# Nanobody mutations against caltractin

The target is caltractin: MQKYGSKKIGATSATSSNKQKVQIELTDEQRQEIKEAFDLFDMDGSGKIDAKELKVAMRALGFEPKKEEIKKMISGIDNGSGKIDFNDFLQLMTAKMSEKDSHAEIMKAFRLFDEDDSGFITFANLKRVAKDLGENMTDEELREMIEEADRSNQGQISKEDFLRIMKKTNLF

The starting nanobody is: QLQLVESGGGLVQAGGSMRLSCAASGTISPYSMGWHRQAPGKQRELVAKIWFLFPRYDDSVKGRFTISRDNTKNTVYLQMNSLKVEDTAVYYCAASPSIEDPPEYWGQGTQVTVSS

Structure prediction before any mutation:
């Protein structure tokens, strides 16, 4: 049974549906991925995982959370026990799935710049894209962009640099 | 010290459009420029920001609002389309020294009121 989950409420209920259709449609596969990741760290089958395992569980879903994000997530849960049940994990990951769509958009933009698929955006890449977009960016402005993004001081923007710079933050 | 002055706010009917402008007293090109808004009784929240060639948007305005800048005029714009009553807020222009820093300079704000 698919594990069950499907026949109950979620799956056949494409009907459930009208009011919540978009979420239900999207969450069946995502919900299963989230459940599988949770189960990897629910070692004793109690239905709970240690809050210390949250970072690793998120990596299993393909996220790269910062330590600050992890602390914020844990503090936002009713955390009297130091444990996270599946509903808490699901709620957190639903929020992260919305951010994952943004991650995909950022990586799409990265690939437009990195036309050589080298893993880096070079000055020449930026100059080409600025010209193609009709932007009036000077060479100095493009160098400033690289300088701000390039934490390893290699004169070009890595994929990790670009993701860091382009991530959405509600505080900034 | 960079000074920021917003303009273009006012009253508009739901479904309408409005463009905000933010004039800066100096060069804006090294800054990450953004628009924030604060509705009554709520925390100030980021609406959009632009870093060099790349704009980014809060999900609530994506597809309806467009941030842009003109570095030669030291001006940032926020084009707001398909306005909703919940967009009612004071809108603030902000400048951050880098994309990872909090805003260092703020404008005084311009009121946007969307009536139903």

All structures and binding outcomes described here come from computation, not from measurement.

## S29R

The starting design, our first reference, has no reliable pose on the target, so we cannot say what its CDR1 residue Ser29 touches. Replacing it with arginine is predicted to be neutral. The mutant is no easier to place, and the reference stays.

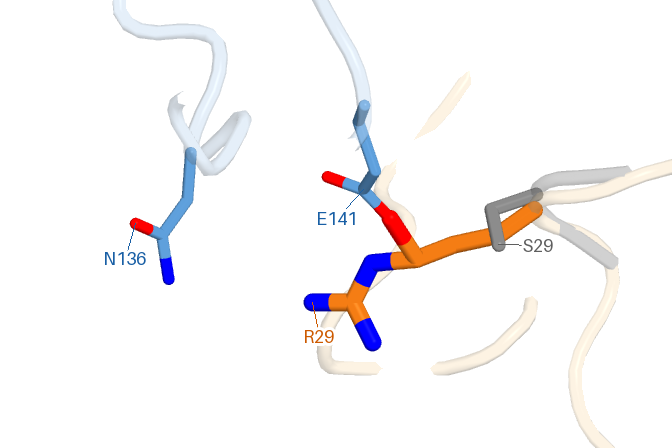
S29R near target Asn136 and Glu141, with the old binder overlaid on the new pose, the old side chain gray, the new one orange and target residues blue. These views use one predicted model apiece and draw its polar contacts as dashes; only those that persist from model to model count as bonds in the text.

## S29R + I99H

The same arginine now comes with histidine in place of CDR3 Ile99, whose partners are also unknown. This mutant scores below the reference, and its pose remains uncertain. Since S29R alone is neutral, suspicion falls on the histidine, at least in this pairing.

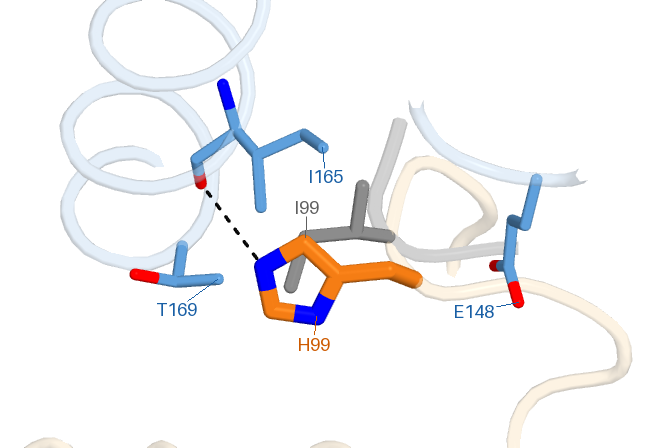
I99H with target Glu148, Ile165 and Thr169.

## D58L

Binder Asp58, in CDR2 and without assignable contacts, trades its carboxylate for a hydrophobic leucine. The prediction is essentially unchanged. No definite binding mode emerges, and the aspartate stays.

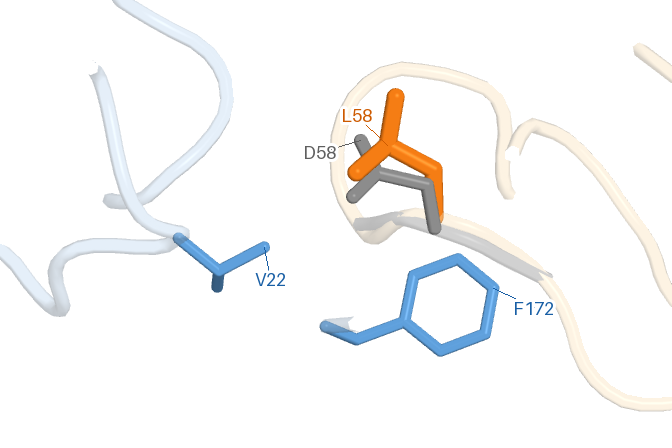
D58L near target Val22 and Phe172, with the old binder overlaid on the new pose.

## W51L + F54M

Two CDR2 aromatics of the still unplaced binder lose their rings: Trp51 becomes leucine and Phe54 methionine. The pair is predicted to weaken binding. Without a trustworthy pose, we can neither explain the loss nor divide it between them.

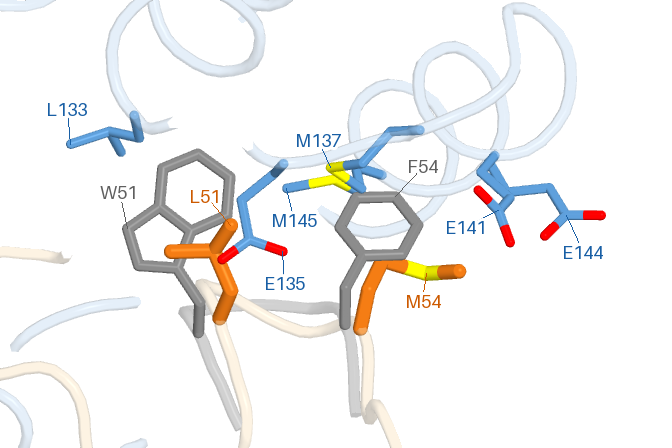
W51L + F54M near target Leu133, Met137, Glu141 and Met145, with the old binder overlaid on the new pose.

## F52Y + I99V

Binder Phe52 in CDR2 gains a hydroxyl, and Ile99 in CDR3 loses a methyl group. Neither has defined partners beforehand. The mutant comes out ahead in the prediction and becomes the reference.

Now there is a pose to read. Tyr52 lies against target Met137, Glu141, Glu144 and Met145, while Val99 touches target Ile165 and hydrogen-bonds through its backbone to Glu148. A ring with a polar tip plausibly suits that mixture of methionines and glutamates, though this comparison cannot separate the two mutations.

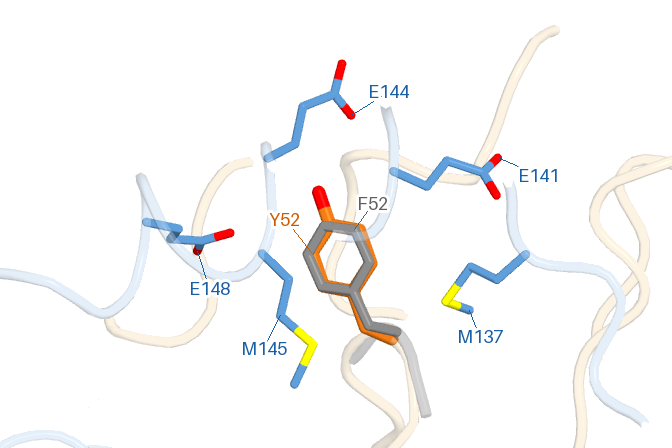
F52Y with target Met137, Glu141, Glu144, Met145 and Glu148.

## F54Y

Binder Phe54, which sits among target Phe113, Met145, Phe162 and Met166, also becomes tyrosine. This is predicted to weaken binding greatly. The nanobody can no longer be placed with confidence. All those neighbours are nonpolar, so the likely cost is burying a hydroxyl with no good hydrogen-bond partner to replace water.

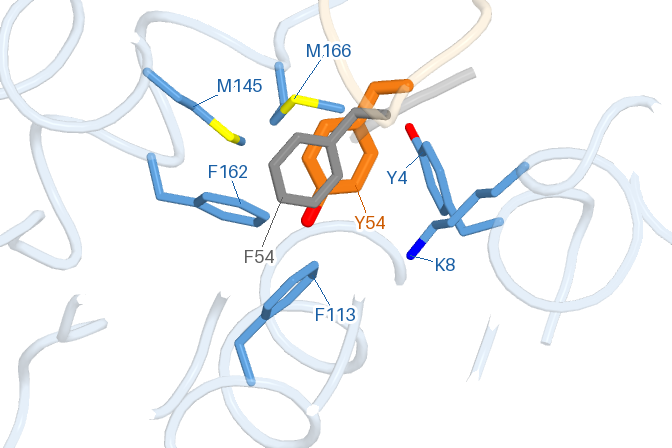
F54Y with target residues including Phe113, Met145, Phe162 and Met166.

## L53V

Next door in CDR2, Leu53 contacts target Phe113, Ala130, Glu135 and Met137. With valine there, the mutant scores far below the reference and has no settled pose. Valine is shorter and branches close to the backbone, so it may fall short of the hydrophobic surface or distort the loop.

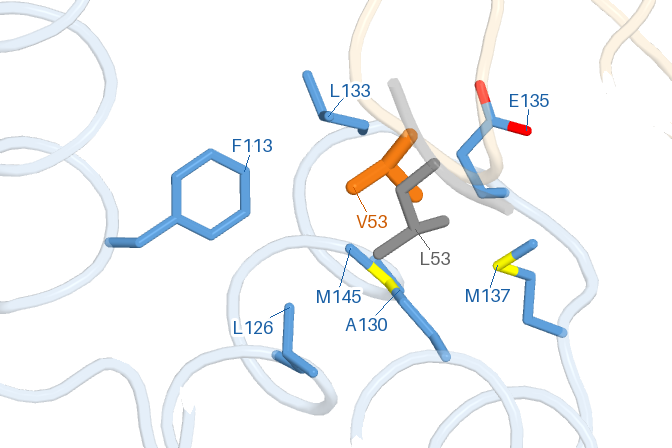
L53V with target residues including Phe113, Ala130, Glu135 and Met137.

## F54M

Methionine replaces binder Phe54, this time as a single mutation, in the pocket of target Phe113, Met145, Phe162 and Met166. It is predicted to strengthen binding and joins F52Y and I99V in the reference.

Met54 keeps those partners except Met145, and the pose shifts so that binder Leu53 reaches target Leu142. A flexible, nonpolar chain probably lets the loop settle better than a rigid ring does. That casts suspicion on W51L in the earlier pair, although the background was different.

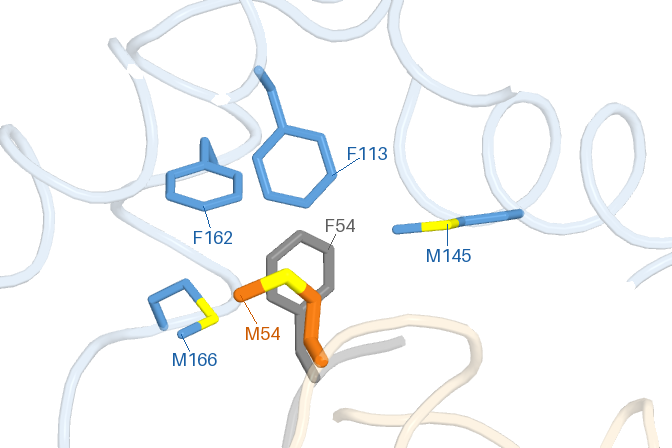
F54M with target Phe113, Met145, Phe162 and Met166.

## S96R

Ser96 in the binder's CDR3 makes no consistent contact with the target. Changing it to arginine is predicted to be deleterious. Arg96 reaches target Phe172, but the pose moves and binder framework residue Leu46 loses that same ring. The new contact seems a poor exchange for the old.

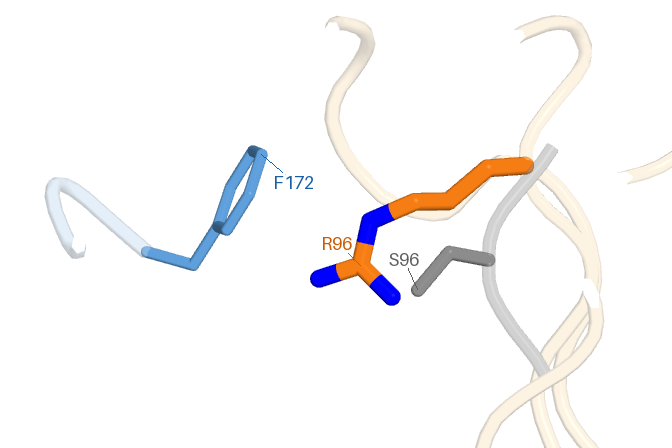
S96R with target Phe172.

## L53F

Binder Leu53, now surrounded by target Phe113, Leu126, Ala130, Glu135, Met137 and Leu142, is enlarged to phenylalanine. The mutant comes out behind in the prediction.

The ring picks up target Leu133 and Met145 but gives up Leu126 and Leu142. As the pose shifts, binder Arg56 gains a hydrogen bond to the backbone of target Lys167, while binder Ser29 and Asn71 both lose target Glu141. The pocket apparently takes the extra bulk only by displacing other parts of the interface.

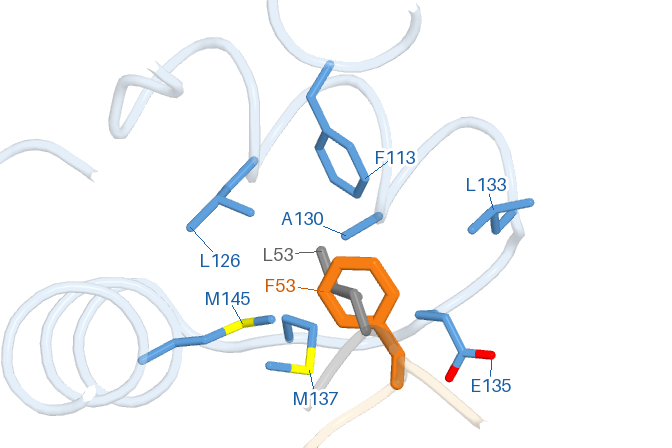
L53F with target residues including Phe113, Leu126, Leu133 and Met145.

## L53P + S98K

Proline replaces binder Leu53 in that same pocket, and lysine replaces CDR3 Ser98, which only grazes target Glu148. Together they score far below the reference, and the pose becomes indeterminate. Proline is the likelier culprit, since it removes leucine's reach and constrains the backbone, but the lysine's part is not tested separately.

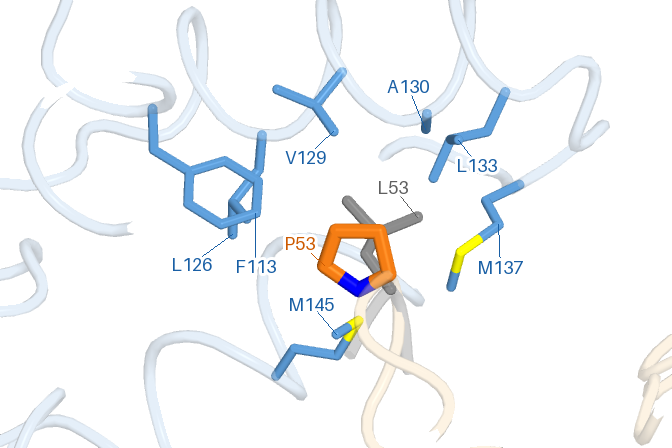
L53P with target residues including Phe113, Leu126, Ala130 and Met137.

## Y52F + M54F

Both CDR2 positions revert to phenylalanine. In the reference, Tyr52 rests on target Met137, Glu141, Glu144 and Met145 and hydrogen-bonds to Glu144, while binder Met54 meets target Phe113, Phe162 and Met166. The reversal is predicted to be strongly deleterious, and no dependable pose survives.

This mutant is simply the starting design plus I99V, so valine alone does not establish the pose. It also differs from the earlier F52Y + I99V design only by the hydroxyl at binder position 52, which argues that this group matters.

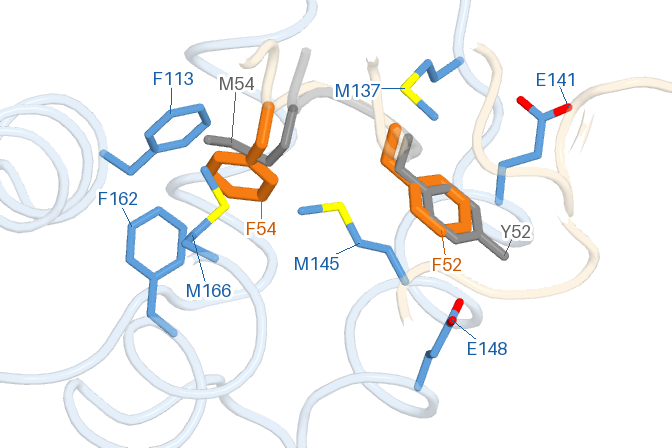
Y52F + M54F with target residues including Phe113, Met137, Met145 and Phe162.

## P30N + Y52E

CDR1 Pro30, in marginal contact with target Glu148, becomes asparagine, and binder Tyr52, on its patch of methionines and glutamates, becomes glutamate. Predicted binding weakens sharply, leaving no clear placement. Losing the ring and putting a negative charge beside target Glu141 and Glu144 could account for this, though removing the proline may also loosen CDR1.

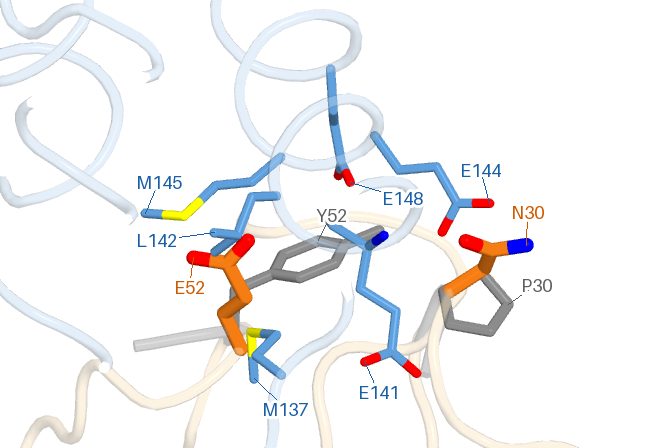
P30N + Y52E overlaid on the earlier design's pose, with target residues including Glu141, Glu144, Met145 and Glu148.

## S29R with Tyr52, Met54 and Val99

Arginine is tried again at binder Ser29, which now lies against target Glu141. The mutant scores below the reference. Arg29 keeps that contact and adds a salt bridge to target Glu144, but the pose shifts, and target Phe172 exchanges binder Leu46 for Pro103. The salt bridge may not repay the cost of desolvating and ordering a long charged side chain, or of moving the binder.

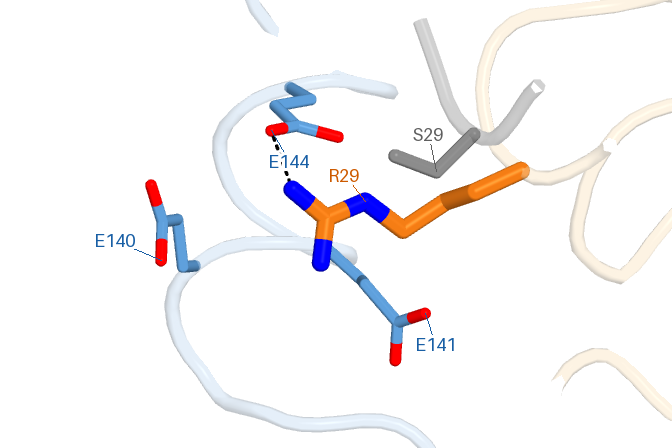
S29R with target Glu140, Glu141 and Glu144.

## D101S

Binder Asp101, in CDR3, just brushes target Phe172. Changing it to serine is predicted to be beneficial, and the mutation is carried forward.

Ser101 itself hardly touches the target either, and the gains lie elsewhere. Binder Lys49 now hydrogen-bonds to the backbone of target Phe172, and binder Pro103 packs against that residue. Phe172 ends the target chain, so removing a negative charge near its terminal carboxylate may let it settle closer.

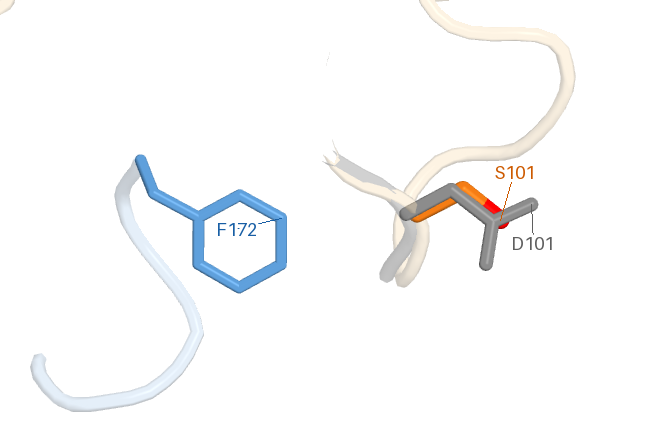
D101S with target Phe172.

## K49M + Y52V

In CDR2, methionine replaces Lys49, which touches target Leu171 and bonds to the Phe172 backbone. Valine replaces binder Tyr52, still against target Met137, Glu141, Glu144 and Met145. The mutant comes out far behind in the prediction, with no convincing pose. Methionine cannot donate lysine's hydrogen bond and valine cannot cover tyrosine's surface, so either loss, or both, could be responsible.

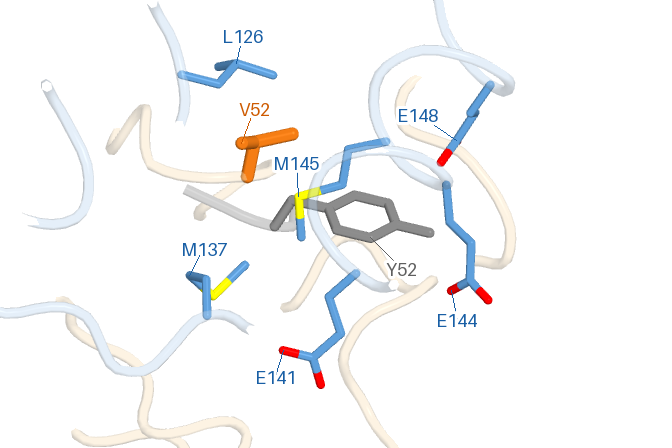
Y52V with target residues including Met137, Glu141, Glu144 and Met145.

## R56I

Binder Arg56, in CDR2, hydrogen-bonds to the backbone of target Ile165 and Met166 and lies along Met166 and Leu171. Substituting isoleucine is predicted to weaken binding.

Ile56 retains only the packing against Met166. In the shifted pose, binder Leu46 and Lys49 lose target Leu171, and target Glu148 packs against binder Ser98 instead of Trp51. Arginine probably caps exposed carbonyls at the end of a target helix, which a hydrocarbon side chain cannot do.

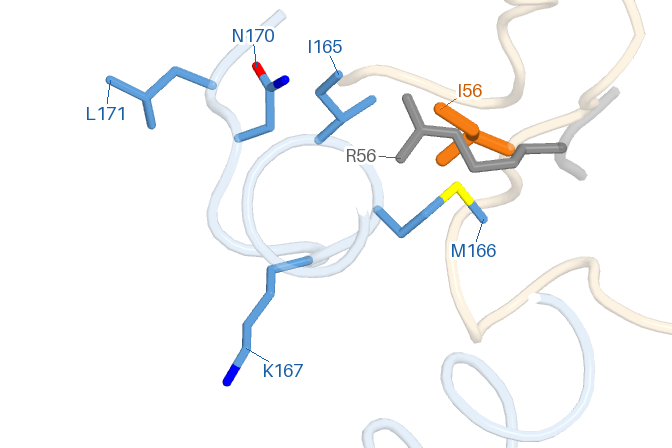
R56I with target Ile165, Met166, Lys167, Asn170 and Leu171.

## F52Y + F54M + I99V + D101S

The best design carries these four mutations: QLQLVESGGGLVQAGGSMRLSCAASGTISPYSMGWHRQAPGKQRELVAKIWYLMPRYDDSVKGRFTISRDNTKNTVYLQMNSLKVEDTAVYYCAASPSVESPPEYWGQGTQVTVSS

It scores far above the starting nanobody, although its modelled interface is only moderately confident.

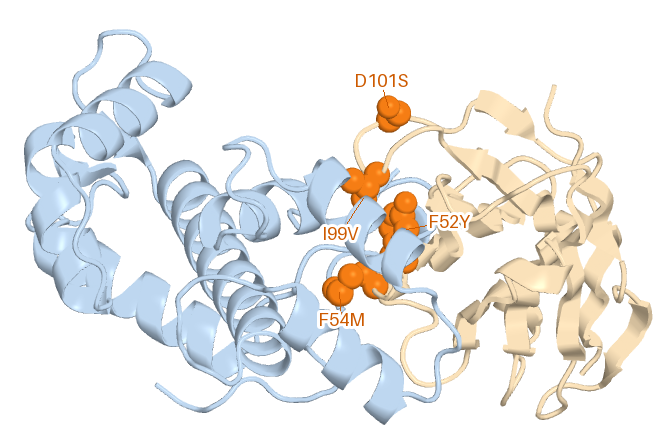
The whole complex, with caltractin pale blue, the nanobody pale orange and the side chains from F52Y, F54M, I99V and D101S as orange spheres.

## What caltractin wants from a binder

The predictions favor an interface centred on CDR2, with nonpolar side chains of the appropriate shape around target Phe113. At binder position 53 they prefer leucine to either the shorter valine or the bulkier phenylalanine. At 54 they prefer methionine to phenylalanine and heavily penalize tyrosine. At 52, where target methionines meet glutamates, tyrosine is favored. Its hydrogen bond to target Glu144 appears in only some of the favored designs, so that bond is unlikely to be the whole explanation.

Around this core, the models favor holding the target's C-terminal stretch. Binder Arg56 and Lys49 donate hydrogen bonds to its backbone, binder Leu46, Pro102 and Pro103 gather around target Phe172, and a small neutral serine is preferred to aspartate at binder position 101.

Binder Trp51 and Val99 each hydrogen-bond to target Glu148 and touch Ile165, though their individual worth is unresolved. Binder Glu100 forms salt bridges with target Arg151 and Arg164, as does binder Asp59 with target Lys168, but no mutant tests either.

The predictions argue against putting a polar group in the pocket at binder position 54, resizing Leu53 or replacing Arg56 with a hydrophobe. They probably also disfavor losing the ring at 52, which is tested only in double mutants. Nor do they reward reaching for extra contacts with arginine at 29 or 96, where each gain comes with a shifted pose and weaker predicted binding.